The binder covers a patch on a GAF domain-containing protein from Streptomyces, where a largely hydrophobic strand is bordered by helices and loops rich in arginine and lysine.

Target sequence: MFDATSGTHQLAHLRAQTPARLARVHELGLFSEPDAEFDRFASALARESGTEEAMAMVNFLGDRQYFAGLWVPPSARIDGAVTMSRVMSLEHGWCPEVVDRGKALPLYDVCLSPRFRTNEVANEFGIRTYMGAPLFDPQDPTLPIGTVCVIGKRPRPKDDGAEMLAFIKSRAEQAQFLLNRRVHELL

Starting design, a 65-residue minibinder: SIEEILDEVYFHLLEKGVNSDVHELIDKAKKGDADAVEKLIKEYRKYYPSNADKYYKLLMEELKK

Structure prediction before any mutation:
């Protein structure tokens, strides 16, 4: 399948690291069930983001994406119910790019980006703004295993890039601390 | 390749929070707009001066073809 969203056909670095990432997220217990602490983190992340009607996730990547933390605003619910799946393929969204590069990515309006606007998340779900930052394996800081991210259906102002970058990097550091502490307690 | 150089410039600028006009400029540069290439490289040089000089030369040589 041709992947136009990353400008590469394969996300080769992400794919090469899949066995290591999958093993780690399974060991952490963050790949199959909601996590109450990360759900609370996602709620605060959305509230503080400056993104209108924000959705927020603490997302772990293996052979698919799993939202261990998730917050969805009332406006994104159908009859008061959250219908969003916590599972998503690696073909969707922009977090696979963040994990592949190991770098934060702020996009005030994804639809203006020739590289990112073709992703089905923009077209099918109407997502206009994205910011994400990587989370790393506590036992191997060179291995990105997930992200914290915020999305919205309205673009942010075009000069928000630096603010978005600073915010999401700061929150990724906080999520990383929680993740590191969890691993330390298991040892 | 030209595309790979432009993609690296694009990602590096995004990763520094340089966002406001970069999406339009990268689109124009990939279509061969020399002014867009010049503007992108001018901004890129603020963060990556050695790469900027190398990439400017390569990009402008390809635009002449």
């Amino acid at each position: 399948m041709f992947d136009a969203t990353s400008g590469t056909h394969q996300l080769a670095h992400l794919r090469a690291q899949t066995p290591a990432r999958l093993a780690r997220v399974h060991e952490l217990g963050l790949f199959s069930e909601p996590d109450a602490e990360f759900d609370r983190f996602a709620s605060a992340l959305a509230r503080e983001s400056g993104t209108e009607e924000a959705m927020a996730m603490v997302n772990f990547l293996g052979d698919r994406q799993y939202f261990a933390g998730l917050w969805v605003p009332p406006s994104a619910r159908i009859d008061g119910a959250v219908t969003m799946s916590r599972v998503m393929s690696l073909e969707h969204g922009w977090c696979p790019e963040v994990v592949d590069r190991g770098k934060a990515l702020p996009l005030y309006d994804v639809c203006l980006s020739p590289r990112f606007r073709t992703n089905e998340v923009a077209n099918e779900f109407g997502i206009r703004t994205y910011m994400g930052a990587p989370l790393f394996d506590p036992q191997d800081p060179t291995l990105p295993i997930g992200t914290v991210c915020v999305i919205g259906k309205r673009p942010r102002p075009k000069d928000d890039g630096a603010e978005m970058l600073a915010f999401i990097k700061s929150r990724a550091e906080q999520a990383q601390f929680l993740l590191n502490r969890r691993v330390h307690e298991l040892l | 390749s030209i595309e790979e150089i432009l993609d690296e410039v694009y990602f590096h600028l995004l990763e520094k929070g340089v966002n406001s006009d970069v999406h339009e400029l990268i689109d124009k540069a990939k279509k061969g707009d020399a002014d867009a290439v010049e503007k992108l490289i001018k901004e890129y040089r603020k963060y990556y001066p050695s790469n900027a000089d190398k990439y400017y030369k390569l990009l402008m040589e390809e635009l002449k073809k």

The binder's first helix lies along the target's Arg101, Leu105 and Arg115. The following loop runs past the target's Tyr108 and Ala162, and the second helix meets its Leu112, Ser113 and Pro114. All structures and binding effects here come from evaluating computer models, and none is measured.

What happens in the first trial, when E15D shortens an acidic side chain in the binder's first helix?

Result: The variant is predicted to bind more tightly and becomes the best design so far. Asp15 keeps the salt bridge to the target's Arg101, although contact with Lys103 is lost, as is the one between binder Leu14 and target Leu105. A shorter side chain may pay less to hold its charge in place, but the contacts alone do not explain the gain.

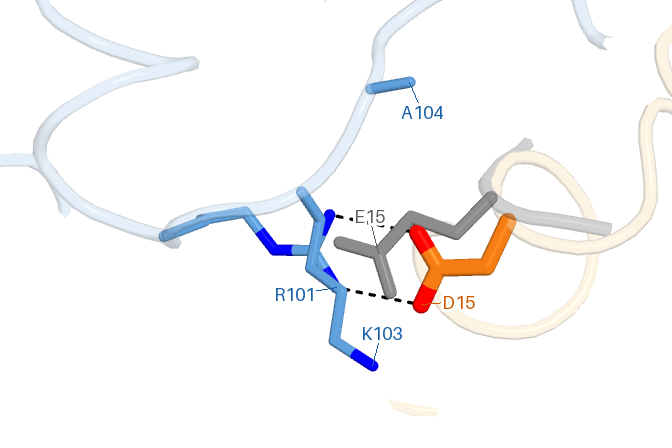
E15D beside the target's Arg101 and Lys103, with the old side chain gray, the new one orange and target residues blue. Here and below, any dashes link polar atoms that lie close in one sampled model; the text counts only contacts that most of the models share.

What if D15F puts an aromatic ring at the same position?

Result: This comes out far behind in the prediction, so Asp15 stays. The variant has no reliable modelled placement on the target. Phenylalanine cannot form the salt bridge to Arg101 that both acids make, which probably matters.

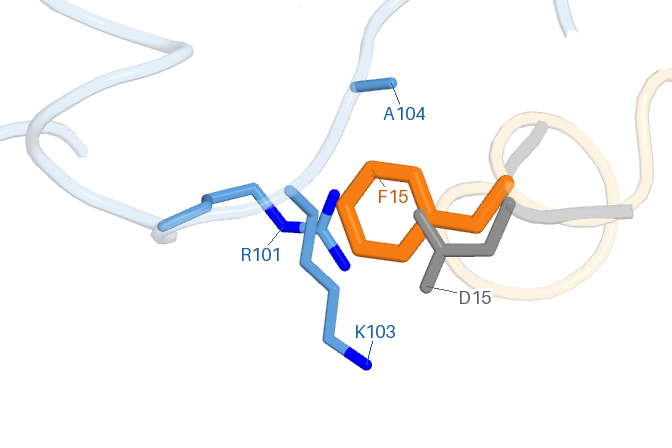
D15F, overlaid on the earlier design's pose, near the target's Arg101 and Lys103.

How does G17V, which adds a branched side chain to the binder's loop, fare?

Result: It is predicted to be strongly deleterious and is dropped. Gly17 makes a backbone-to-backbone hydrogen bond with the target's Ala162, whereas the valine variant finds no convincing binding mode. This close approach may need glycine's small size or backbone freedom.

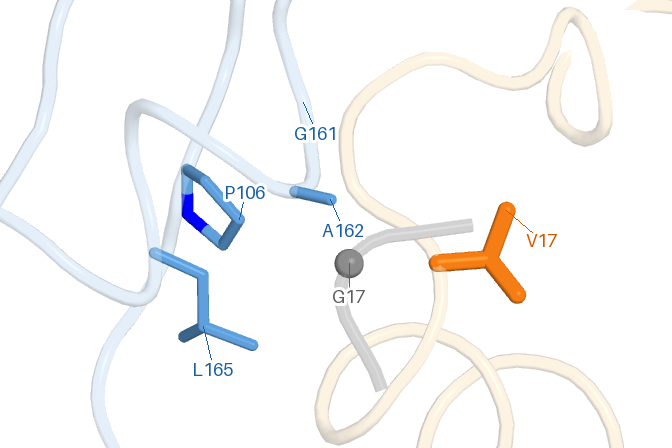
G17V, overlaid on the earlier design's pose, near the target's Gly161 and Ala162.

What comes of exchanging one ring for another in the second helix with H23F?

Result: The design is predicted to bind much more weakly, and His23 remains. Histidine rests against the target's Tyr108, Leu112 and Ser113. Phenylalanine loses Tyr108, even as binder Asp15 gains a salt bridge to target Lys103. The smaller, polar ring apparently fits better.

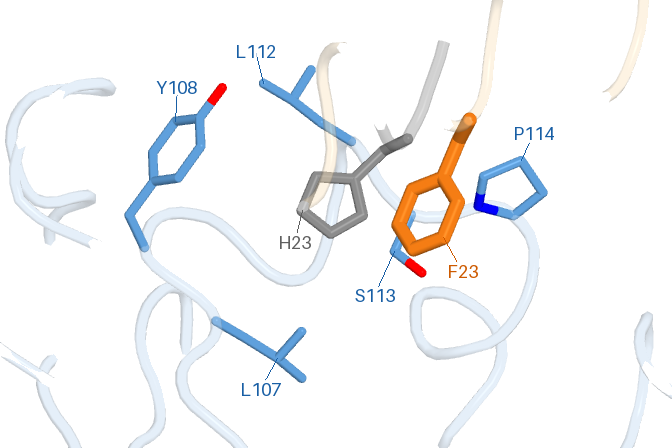
H23F with the target's Tyr108, Leu112 and Ser113.

What does F11L do by trading a ring in the first helix for an aliphatic side chain?

Result: The replacement is predicted to be beneficial and joins Asp15 in the best design so far. Phe11 touches the target's Glu97, Arg101, Arg115 and Phe116, while Leu11 touches just the arginines. Leucine may sit more comfortably against their hydrocarbon stems, without bringing a ring up to Glu97.

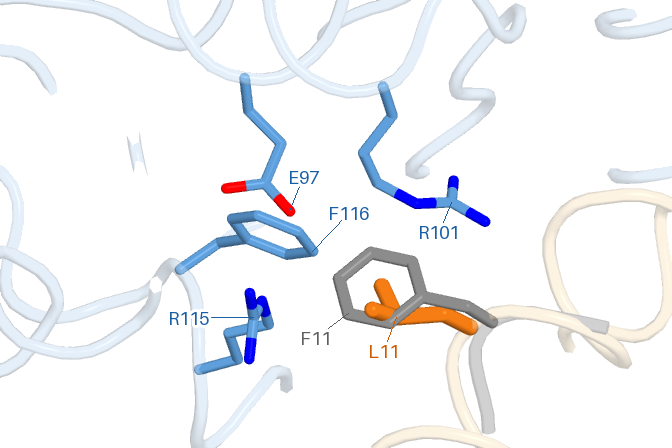
F11L among the target's Glu97, Arg101, Arg115 and Phe116.

What follows when N19W places a large ring system in the loop?

Result: It falls far behind in the prediction and is not kept. Asn19 hydrogen-bonds to the backbone of the target's Pro106 and contacts Tyr108 and Gly161. Trp19 spreads further, reaching Ala162 and Leu165, but the Pro106 bond disappears, along with binder Gly17's bond to Ala162. The added surface evidently does not repay those losses.

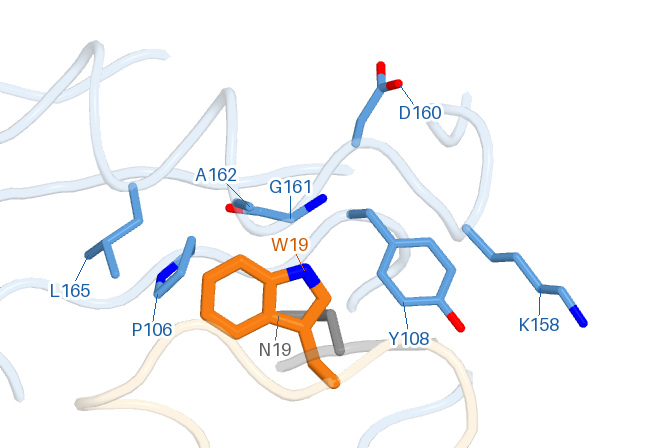
N19W with the target's Pro106, Tyr108, Ala162 and Leu165.

And if S20R brings a positive charge to the next loop position?

Result: Tighter binding is predicted, and Arg20 is carried forward. Both residues hydrogen-bond through their backbone to the target's Tyr108. Serine's hydrogen bond to the target's Asp159 becomes a salt bridge, which seems to outweigh the like charge of Lys158 nearby.

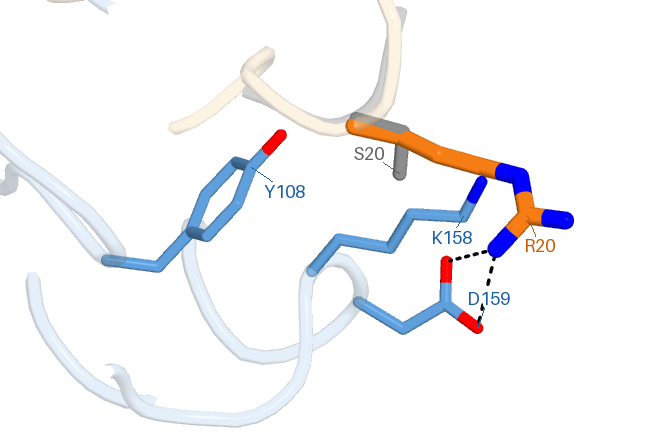
S20R beside the target's Tyr108, Lys158 and Asp159.

How does the same residue do one place earlier, as N19R?

Result: This is predicted to be highly deleterious, so Asn19 stays. No dependable complex emerges for the variant. Arginine is probably too long to reproduce asparagine's close hydrogen bond with the target's Pro106 backbone.

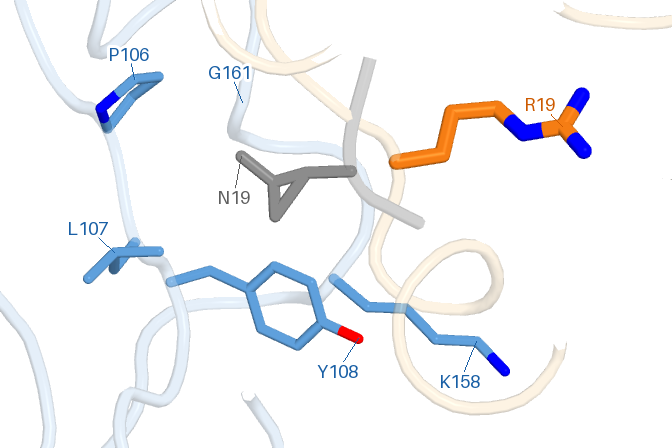
N19R, overlaid on the earlier design's pose, near the target's Pro106 and Tyr108.

What does another acid in the first helix, H12D, contribute?

Result: It is predicted to be neutral and is not adopted. His12 has no lasting contact with the target, while Asp12 forms salt bridges to Arg101 and Lys103. Among other shifts, binder Tyr10 loses the target's Arg115 and Phe116, and binder Leu14 loses Leu107, so gains and losses may cancel.

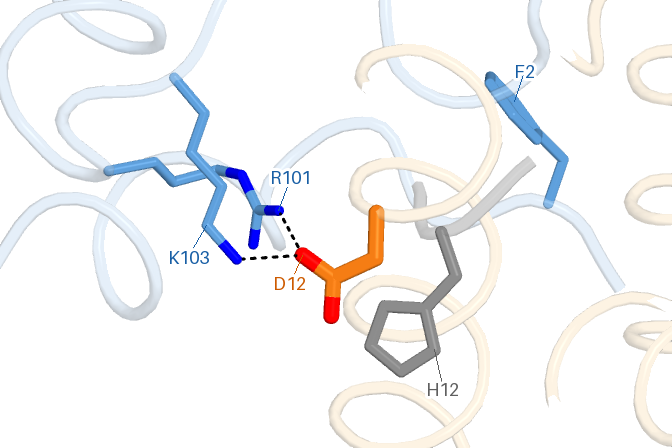
H12D near the target's Arg101 and Lys103.

What about the more flexible side chain supplied by L11M?

Result: The prediction is about level, and Leu11 is retained. In this comparison both residues touch the target's Arg101, Arg115 and Phe116, with some reshuffling of contacts elsewhere. Either aliphatic chain appears to serve.

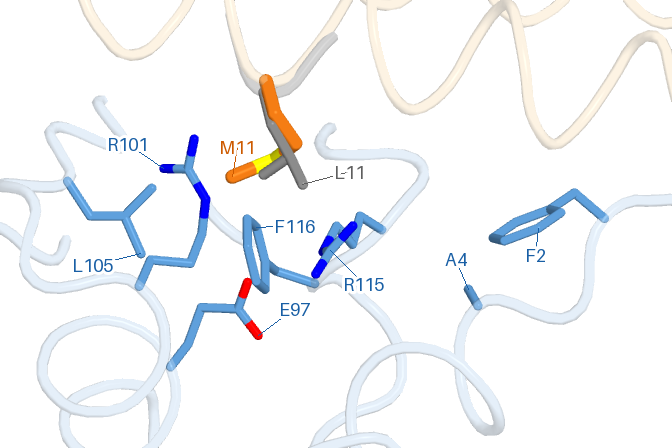
L11M among the target's Arg101, Arg115 and Phe116.

Where does G17I leave the loop?

Result: The variant is predicted to bind far more weakly and is discarded. As with valine, there is no trustworthy placement on the target. Both side chains branch next to the backbone, which plausibly obstructs the approach that lets Gly17 bond to the target's Ala162.

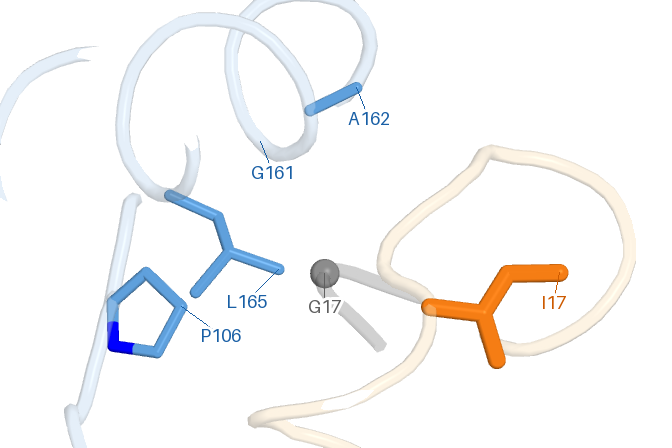
G17I beside the target's Gly161 and Ala162.

What is the effect of reversing a loop charge with R20D?

Result: It comes out well behind in the prediction, leaving Arg20 in place. The backbone bond to the target's Tyr108 survives, but the salt bridge to Asp159 gives way to acid facing acid, a likely source of repulsion. Binder Leu14 also loses the target's Leu107.

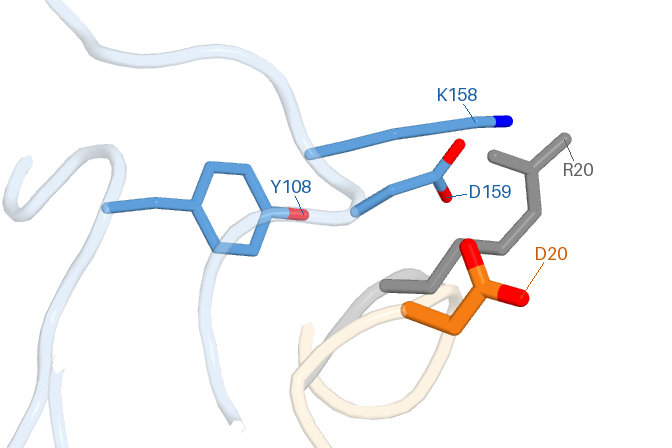
R20D beside the target's Lys158 and Asp159.

And if R20G removes that side chain altogether?

Result: The variant comes out ahead in the prediction and is now the best design so far. Gly20 gives up the salt bridge to the target's Asp159 but keeps the Tyr108 bond, escapes the like charge of Lys158, and hydrogen-bonds to that lysine's backbone. Binder Asn19 gains a bond to the Tyr108 backbone, though binder Tyr10 and Leu11 lose the target's Phe116. Glycine seems to let the loop settle closer, which is worth more here than a charge pair.

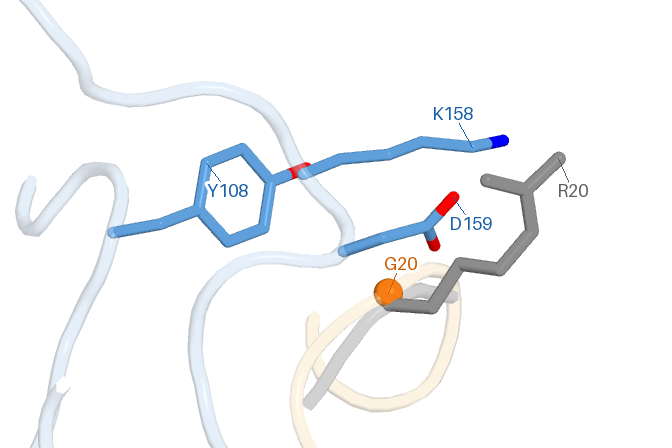
R20G with the target's Tyr108, Lys158 and Asp159.

How does a ring bearing a hydroxyl fare in L11Y?

Result: Weaker binding is predicted, so Leu11 stays. Tyr11 adds hydrogen bonds to the target's Glu97 and Arg115, but contacts shift elsewhere, and binder Asn19 loses its bond to the target's Pro106. Together with phenylalanine, this suggests that rings suit the position less than aliphatic chains do.

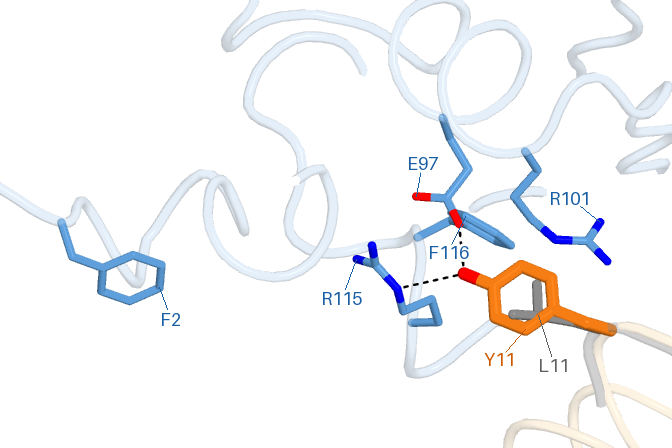
L11Y among the target's Glu97, Arg101 and Arg115.

What does H12D do now that the loop carries Gly20?

Result: Again it is predicted to be neutral, and His12 remains. The salt bridges to the target's Arg101 and Lys103 return, while binder Leu14 shifts from Leu105 and Leu107 to Pro106. Binder Asp15 already pairs with those basic residues, so another acid may add little.

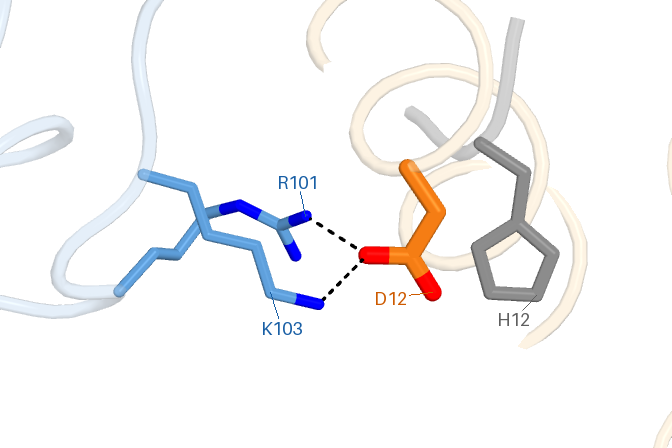
H12D with the target's Arg101 and Lys103.

What happens when L14Q makes a first-helix position polar?

Result: The replacement is predicted to be strongly deleterious and is rejected. Leu14 lies against the target's Leu105 and Leu107, whereas Gln14 keeps only Leu105. Binder Asn19 also loses its bonds to the Pro106 and Tyr108 backbone, suggesting that this hydrophobic contact helps seat the loop.

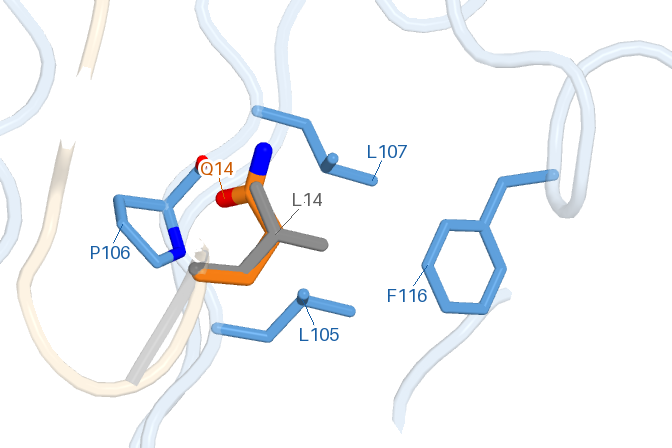
L14Q against the target's Leu105 and Leu107.

What if N19D turns the loop's amide into an acid of similar size?

Result: It is predicted to bind more weakly, and Asn19 is kept. Asp19 picks up a hydrogen bond to the target's Gly161 backbone but loses those to Pro106 and Tyr108, and it sits near the like-charged Asp159. Aspartate cannot donate hydrogen bonds as asparagine does, so size alone seems insufficient.

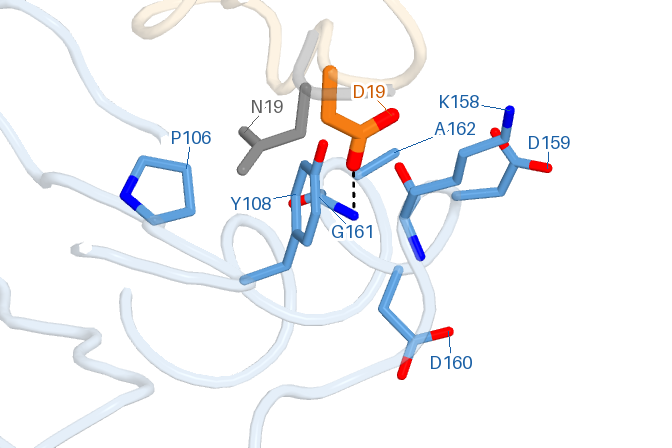
N19D with the target's Pro106, Tyr108, Asp159 and Gly161.

The best design overall carries F11L, E15D and S20G, the last reached by way of arginine. It is predicted to bind far more tightly than the start, with a confidently modelled interface.

Final design: SIEEILDEVYLHLLDKGVNGDVHELIDKAKKGDADAVEKLIKEYRKYYPSNADKYYKLLMEELKK

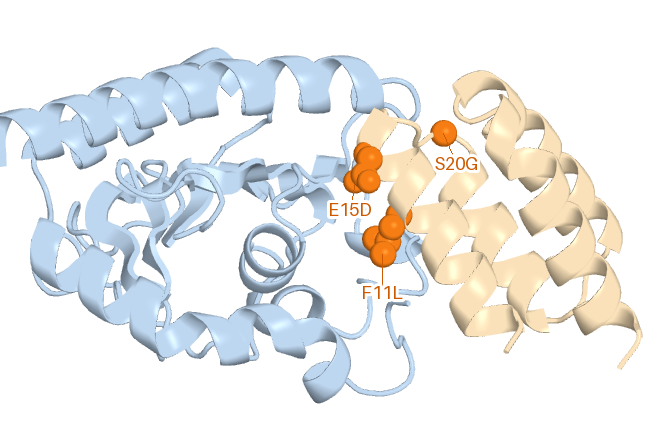
The final complex, with the target pale blue, the binder pale orange and the side chains that differ from the start as orange spheres.

What, then, does this target want from a binder? In the first helix, the predictions favor leucine or methionine at position 11 against the target's Arg101 and Arg115, leucine at 14 against Leu105 and Leu107, and a short acid at 15 for Arg101 and Lys103. In the loop, they favor glycines at 17 and 20, with Asn19 between them, all hydrogen-bonding to the target. In the second helix, they favor histidine at 23 beside the target's Tyr108.

The binder's Asp7, Asp21 and Asp27 pair with the target's Arg115, Lys158 and Arg117, and its Tyr10 and Ile26 meet Ser113 and Pro114, though no trial varies these positions.

The predictions disfavor aromatic rings at binder positions 11 and 15, glutamine at 14, branched side chains at 17, bulk at 19, acids at 19 or 20, and phenylalanine at 23. Added contacts bring no predicted benefit in these trials when they cost the loop its hydrogen bonds to the target's backbone.